# Side-chain replacements in a minibinder against HPr

The surface covered by the binder comprised helical segments, neighbouring loops and a strand edge of the phosphocarrier protein HPr from Christensenella. It offered small nonpolar side chains interspersed with serines and charged groups. All structures and binding effects were predicted computationally, and none was measured.

Target sequence: MICKTMKIKNNVGLHARPVSVIAAEAQKYCSEISLKHGCDAVSAKSSVKLLSLCVGAGHTVELICDGPDEKIAMEQLTKVFEHINEEN

Starting 77-residue binder: SDEILKFLKKIAKEVKGSVDVEVTQKGEDHYELTFKNKKTGKEKTPNLYLDDDDPEMIKEFLNMIKEAAKIIKKKLQ

In silico complex, binder last:
């Protein structure tokens, strides 16, 4: 299991477009992949659930990868979050 | 646009009940749905930024918002 804390630095937060990108990437891996915001944790493989977290600009989230490919999943998803943060 | 606002207001009406839902347009492509439980004061406002040029992507995002609204209502109950 690998856990990583990330700050959402874009001006809008995790709206429909970035959550779709996150979910599409997460679905490539066999590991259980979760995103945690406050008291809530959801599967990162569901864009609907990610959107329901209501992650805003400047908020902190925890990415959790647990499974046989957890290392590559964390590496690739970290790059997705970096790209989202760079778009603004 | 008027069509996006109508759809969001329809979502708000469908999920309203134990939770109050308000739709606000913050900008040309920026909308807010505010979900509030009157008894607990708990509130959630999903981020709705619908700036895609592709109409099929907008429809997909609106459907995603509709499903997310059901989850948010359940969490606030």
């Amino acid at each position: 299991m690998i856990c990583k804390t990330m700050k959402i630095k874009n001006n809008v937060g995790l709206h429909a477009r970035p959550v779709s990108v996150i979910a599409a990437e997460a679905q490539k891996y066999c590991s259980e992949i979760s995103l945690k915001h406050g008291c809530d944790a959801v599967s990162a493989k569901s864009s609907v659930k990610l959107l329901s977290l209501c992650v805003g600009a400047g908020h902190t989230v925890e990415l959790i990868c647990d499974g046989p490919d957890e290392k590559i999943a964390m590496e690739q998803l970290t790059k997705v979050f970096e790209h989202i943060n760079e778009e603004n | 646009s008027d069509e996006i606002l109508k759809f969001l207001k329809k979502i708000a009406k469908e999920v309203k009940g134990s939770v109050d839902v308000e739709v606000t347009q913050k900008g040309e492509d920026h909308y807010e749905l505010t979900f509030k439980n009157k008894k607990t004061g708990k509130e959630k406002t999903p981020n709705l930024y619908l700036d895609d040029d592709d109409p099929e992507m907008i429809k997909e995002f609106l459907n995603m918002i509709k499903e997310a609204a059901k989850i948010i209502k359940k969490k606030l109950q």

The binder's second helix lay against target A16, R17, S47, V48, K49, L51, S52 and C54, while a strand and loop reached target D40, V12, H15, R17, C54 and V55. Each step made replacements in the working design, the best binder up to that point, and was compared with it.

## 1. P46A/I71Y/I72L

Binder loop residue P46 and helix residue I72 both touched target C54; I72 also met S52, and I71 covered V48, K49 and S52. Predicted binding after P46A/I71Y/I72L was far weaker. No reliable pose emerged, so the loss could not be traced to one replacement.

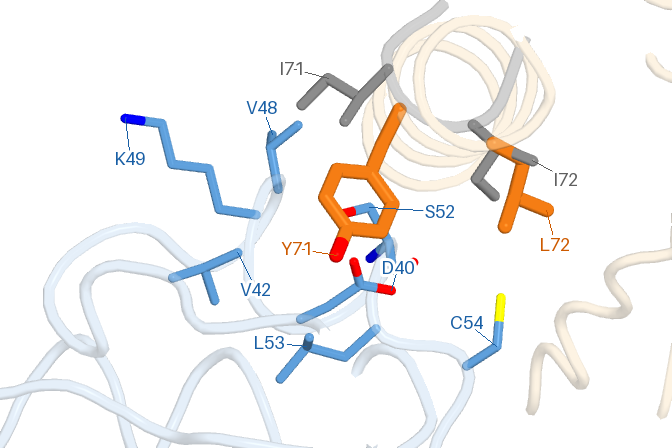
I71Y and I72L, overlaid on the earlier pose near target V48, K49, S52 and C54, with old side chains gray, new ones orange and target residues blue. Here and below, any dashes link polar atoms that lie close in one sampled model; the discussion ignores those that don't recur across predictions.

## 2. N63L

N63, in the binder's second helix, had no lasting target contact. Between the working design and the N63L variant, neither was the better predicted binder. Leucine also stayed clear of the target, which probably explained the indifference.

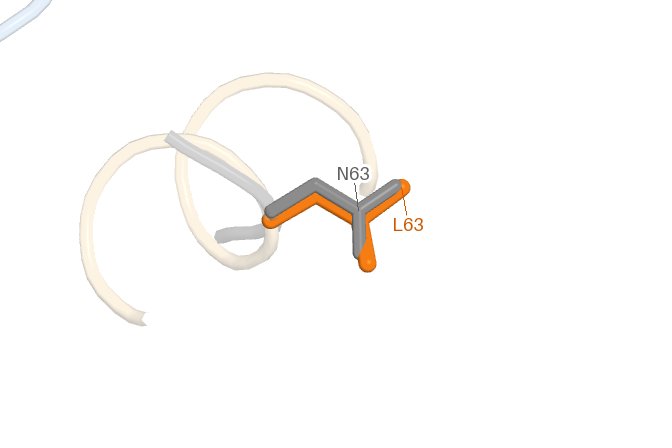
N63L, with no target residue near enough to draw.

## 3. D52K/F61M/I72M

Binder loop residue D52 formed a salt bridge with target R17, F61 rested against A16 and R17, and I72 against S52 and C54. The modeled complex suggested that D52K/F61M/I72M loosened binding. M72 kept its partners, but K52 and M61 both lost R17. Exchanging an acid for a base near arginine was a plausible, though not isolated, cause.

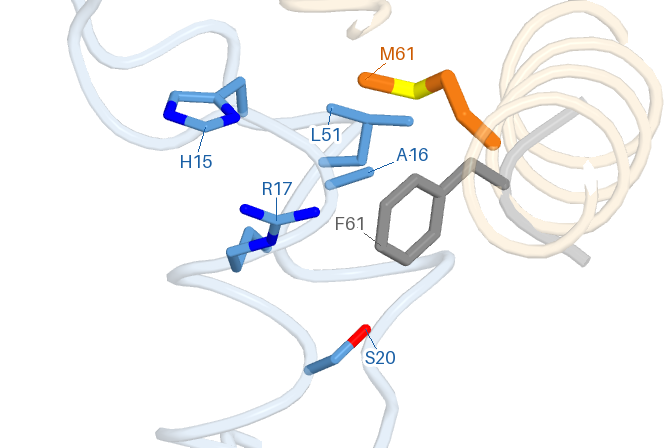
F61M beside target A16 and R17.

## 4. K44R/T45I/K75R

Binder strand residue K44 paired with target D40 and touched C54. T45 grazed C54, and helix residue K75 only brushed D40, V42, S52 and L53. With K44R/T45I/K75R, the binder was predicted to bind more readily, and this became the working design.

Positions 44 and 45 kept their contacts, and I71 lost target V48. R75 formed a salt bridge with target D40 and hydrogen bonds to the side chain and backbone of S52. Arginine's broad guanidinium group can serve several acceptors at once, a likely contribution to the shared gain.

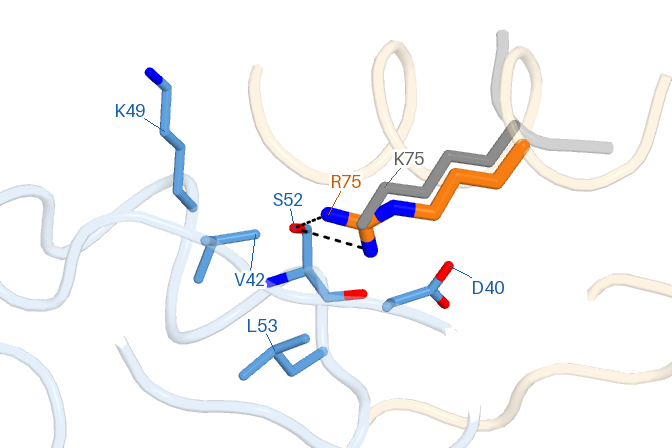
K75R beside target D40 and S52.

## 5. I4V/K26L/Y49D

Binder I4, in the first helix, and K26, in the first strand, had no stable target contacts; loop residue Y49 lay against target V12 and H15. Binding after I4V/K26L/Y49D was predicted to be stronger, and all three were carried forward. D49 kept both partners and added a backbone hydrogen bond to H15. V4 and L26 remained outside the interface, though indirect contributions could not be excluded.

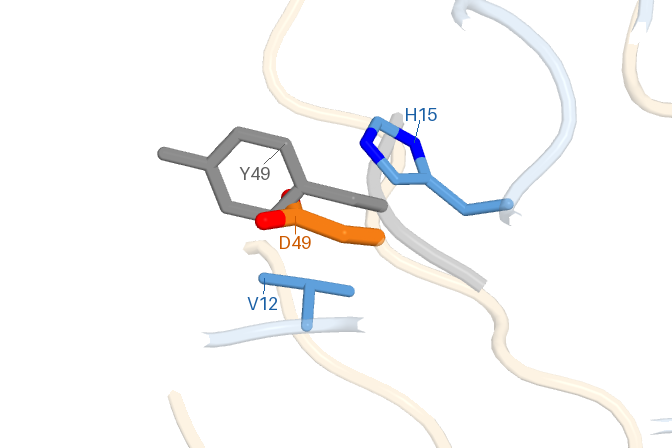
Y49D beside target V12 and H15.

## 6. I65L

I65, in the binder's second helix, touched target L51. The working design was a better predicted binder than the I65L variant. Leucine still reached L51, but binder D49 lost its hydrogen bond to H15 and D52 its packing against R17. The altered branching may have shifted the binder's loop.

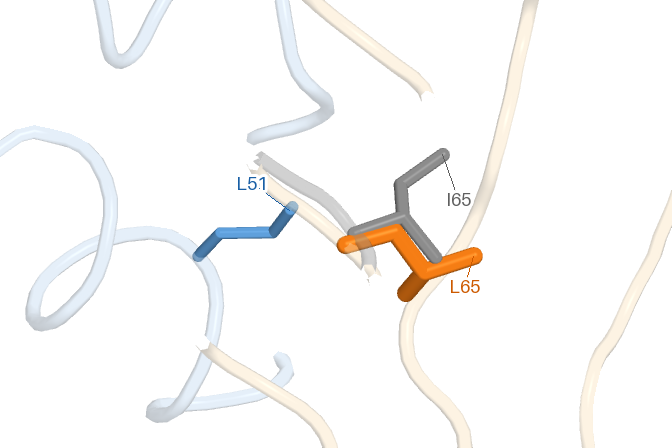
I65L beside target L51.

## 7. R44N/N47F/I71R

Binder R44 engaged target D40 and C54, N47 touched V12 and H15 and hydrogen-bonded to the V55 backbone, and I71 met K49 and S52. Modeling suggested that R44N/N47F/I71R left binding about unchanged, and it was not retained.

N44 lost the salt bridge, F47 lost steady contact, and binder P46 and D49 also gave up interactions. R71 added a hydrogen bond to target S52, while binder H30, E43 and I45 reached V12, C54 and L51, respectively. Gains and losses perhaps cancelled.

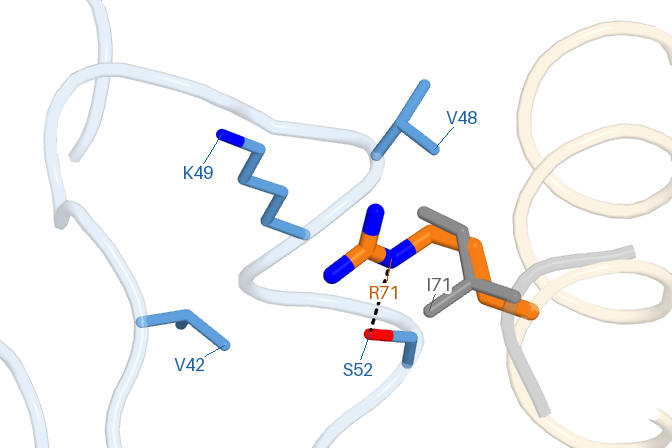
I71R beside target K49 and S52.

## 8. D52Y/I65L/I72Y

Binder D52 paired with target R17, I65 touched L51, and I72 lay against S52 and C54. Carrying D52Y/I65L/I72Y, the binder was expected to bind far less readily. No dependable pose was found. I65L had already been unfavorable alone; the lost charge and added aromatic bulk may have compounded it.

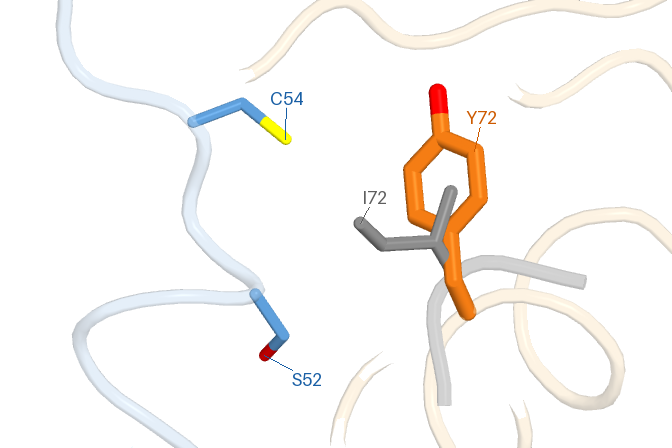
I72Y beside target S52 and C54.

## 9. R75V

Binder R75 linked target D40 and S52 through its salt bridge and hydrogen bonds. Computed binding after R75V was weaker. Valine, short and nonpolar, held neither partner, and D49 lost its hydrogen bond to target H15. A new bond from binder R44 to the S52 backbone evidently did not compensate. This single replacement supported a real role for arginine at 75.

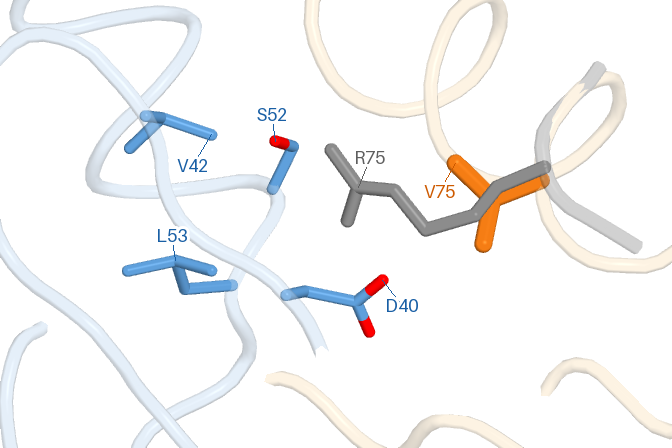
R75V beside target D40 and S52.

## 10. P46R/D51Q/A68V

In the binder's loop, P46 touched target C54 and D51 now only grazed R17; helix residue A68 sat against L51 and S52. The working design was by far the better predicted binder than the P46R/D51Q/A68V variant, which had no credible pose. Valine may have crowded a space suited to alanine, but losing proline could also have unsettled the loop.

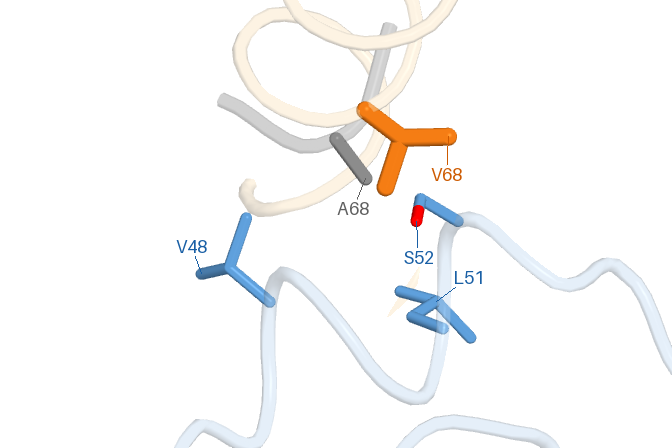
A68V beside target V48, L51 and S52.

## 11. D51N/A68Q/R75I

Binder D51 lay at the margin of target R17, A68 against L51 and S52, and R75 across D40 and S52. The model suggested that D51N/A68Q/R75I greatly loosened binding, and it yielded no trustworthy pose. Isoleucine could not supply arginine's polar bonds, and position 68 had again been enlarged; either might have contributed.

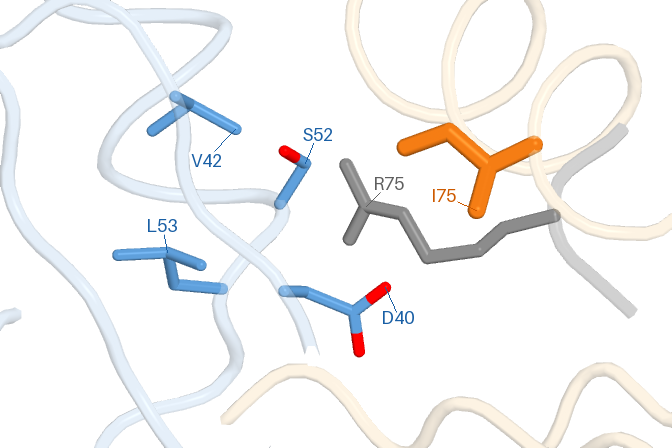
R75I beside target D40 and S52.

## 12. N47P

Binder loop residue N47 touched target V12 and H15 and donated a hydrogen bond to the V55 backbone. With N47P, the binder was predicted to bind more readily, and the replacement was kept.

Proline gave up that bond but nestled against target V12, G13, L14, H15 and C54. The gain came despite losing the R44 salt bridge to target D40, the D49 hydrogen bond to H15 and D52's packing against R17. The compact ring probably fitted the target's loops closely while stiffening the binder's own.

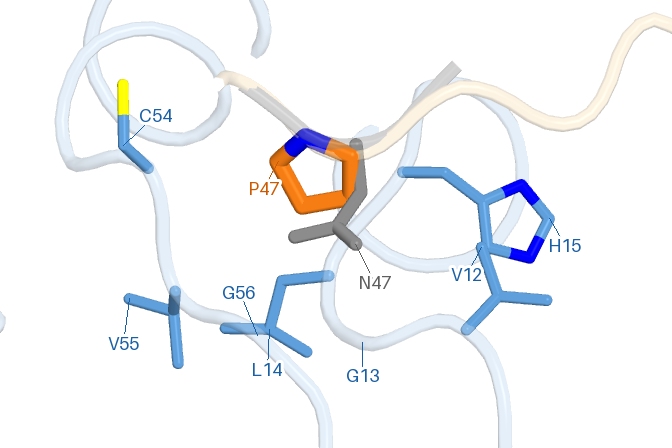
N47P beside target V12, G13, L14, H15 and C54.

## 13. F61H

Binder helix residue F61 covered target A16 and R17. Predicted binding after F61H was about the same, so phenylalanine stayed. Histidine retained only A16, while binder R44 regained D40 and C54. The ring's contact with R17 thus appeared dispensable, or its loss was offset.

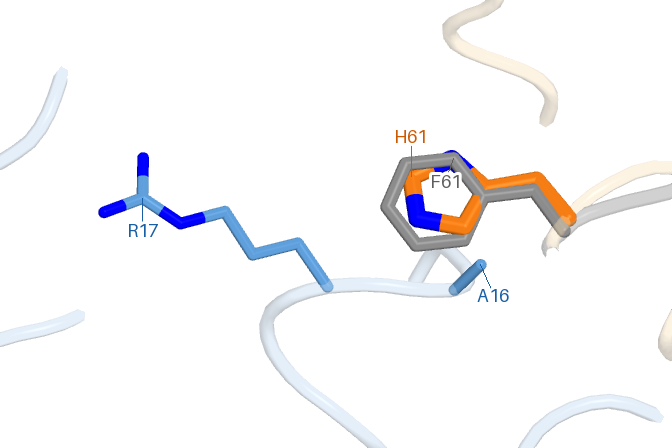
F61H beside target A16 and R17.

## 14. P47A/A68E/I71L

Binder P47 fitted against target V12 through H15 and C54, A68 met L51 and S52, and I71 met K49 and S52. Of the working design and the P47A/A68E/I71L variant, the former was predicted to bind far better. The variant lacked a reliable pose. Removing the proline ring and forcing a charge against L51 were both plausible causes.

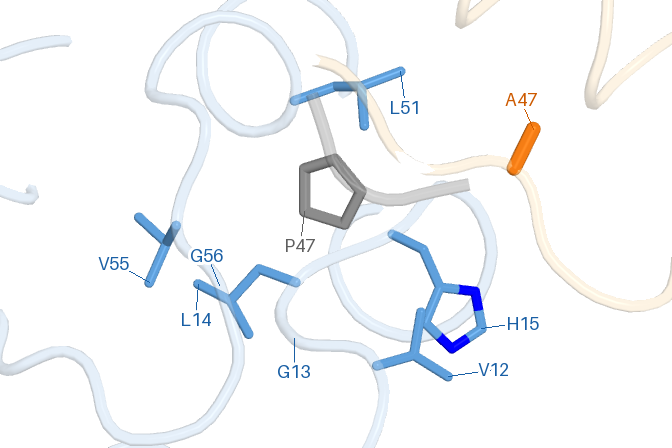
P47A, overlaid on the earlier pose beside target V12, G13, L14 and H15.

## 15. D49I/M64S/R75K

Binder D49 touched target V12 and H15, helix residue M64 lay on A16 and S47, and R75 bound D40 and S52. Modeling indicated that D49I/M64S/R75K loosened binding greatly, leaving no convincing pose. Serine offered little of methionine's nonpolar surface, and lysine had earlier made only marginal contact at 75, but the effects could not be separated.

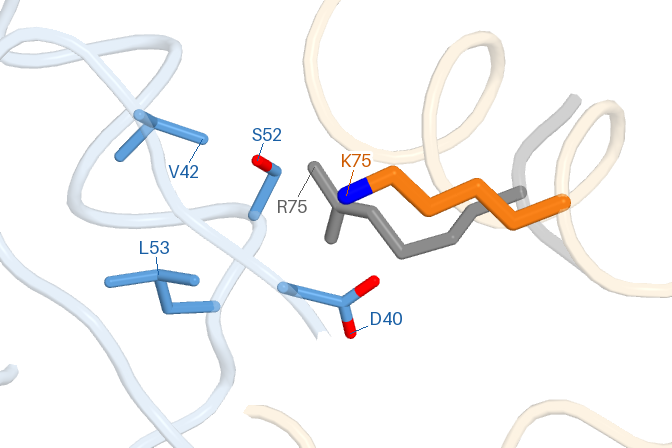
R75K beside target D40 and S52.

## 16. I71L

Binder helix residue I71 rested against target K49 and S52. With I71L, the binder was expected to bind much as before, and isoleucine was retained. Leucine kept both contacts, suggesting that the loss in step 14 arose mainly from the other replacements.

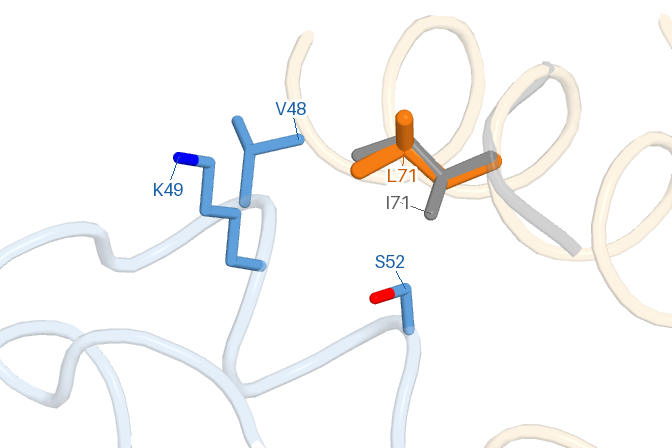
I71L beside target K49 and S52.

## 17. E67A

Binder helix residue E67 touched target V48. Computed binding after E67A was about the same, and the replacement was not adopted. Alanine still reached V48, so the carboxylate apparently added little.

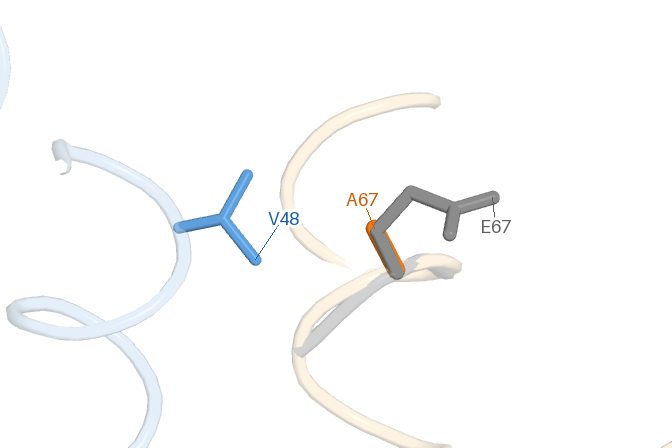
E67A beside target V48.

## What the target favored

The best design was that of step 12, carrying I4V/K26L/K44R/T45I/N47P/Y49D/K75R. Its interface was modeled with confidence, and its predicted binding far exceeded that of the starting binder.

Final binder: SDEVLKFLKKIAKEVKGSVDVEVTQLGEDHYELTFKNKKTGKERIPPLDLDDDDPEMIKEFLNMIKEAAKIIKKRLQ

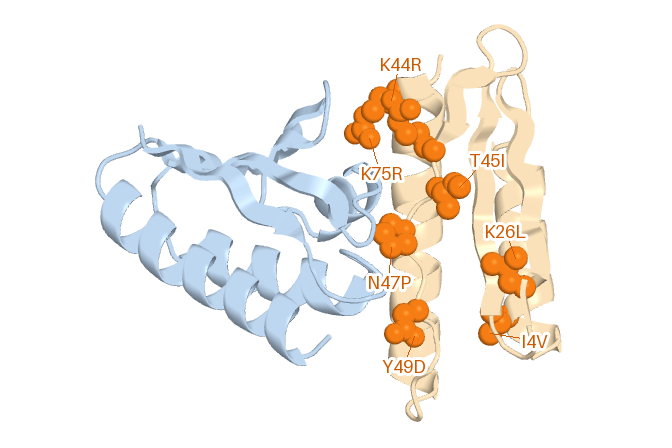
The final complex, with the target pale blue, the binder pale orange and side chains differing from the start as orange spheres.

The predictions most clearly favored proline at binder position 47, against the target's V12–H15 loop, and arginine at 75, bridging target D40 and S52. Isoleucine was preferred to leucine at 65, beside target L51. Evidence from combined replacements also pointed to aspartate at 49 near target H15, an acid at 52 facing R17, and nonpolar packing by binder P46, M64, A68 and I72. Binder positions 61, 63, 67 and 71 tolerated the single replacements tried.

The predictions argued against short nonpolar residues at 75 and, less directly, against removing the charge at 52 or enlarging A68. Every variant with a larger residue at 68 fared far worse, although each carried other changes.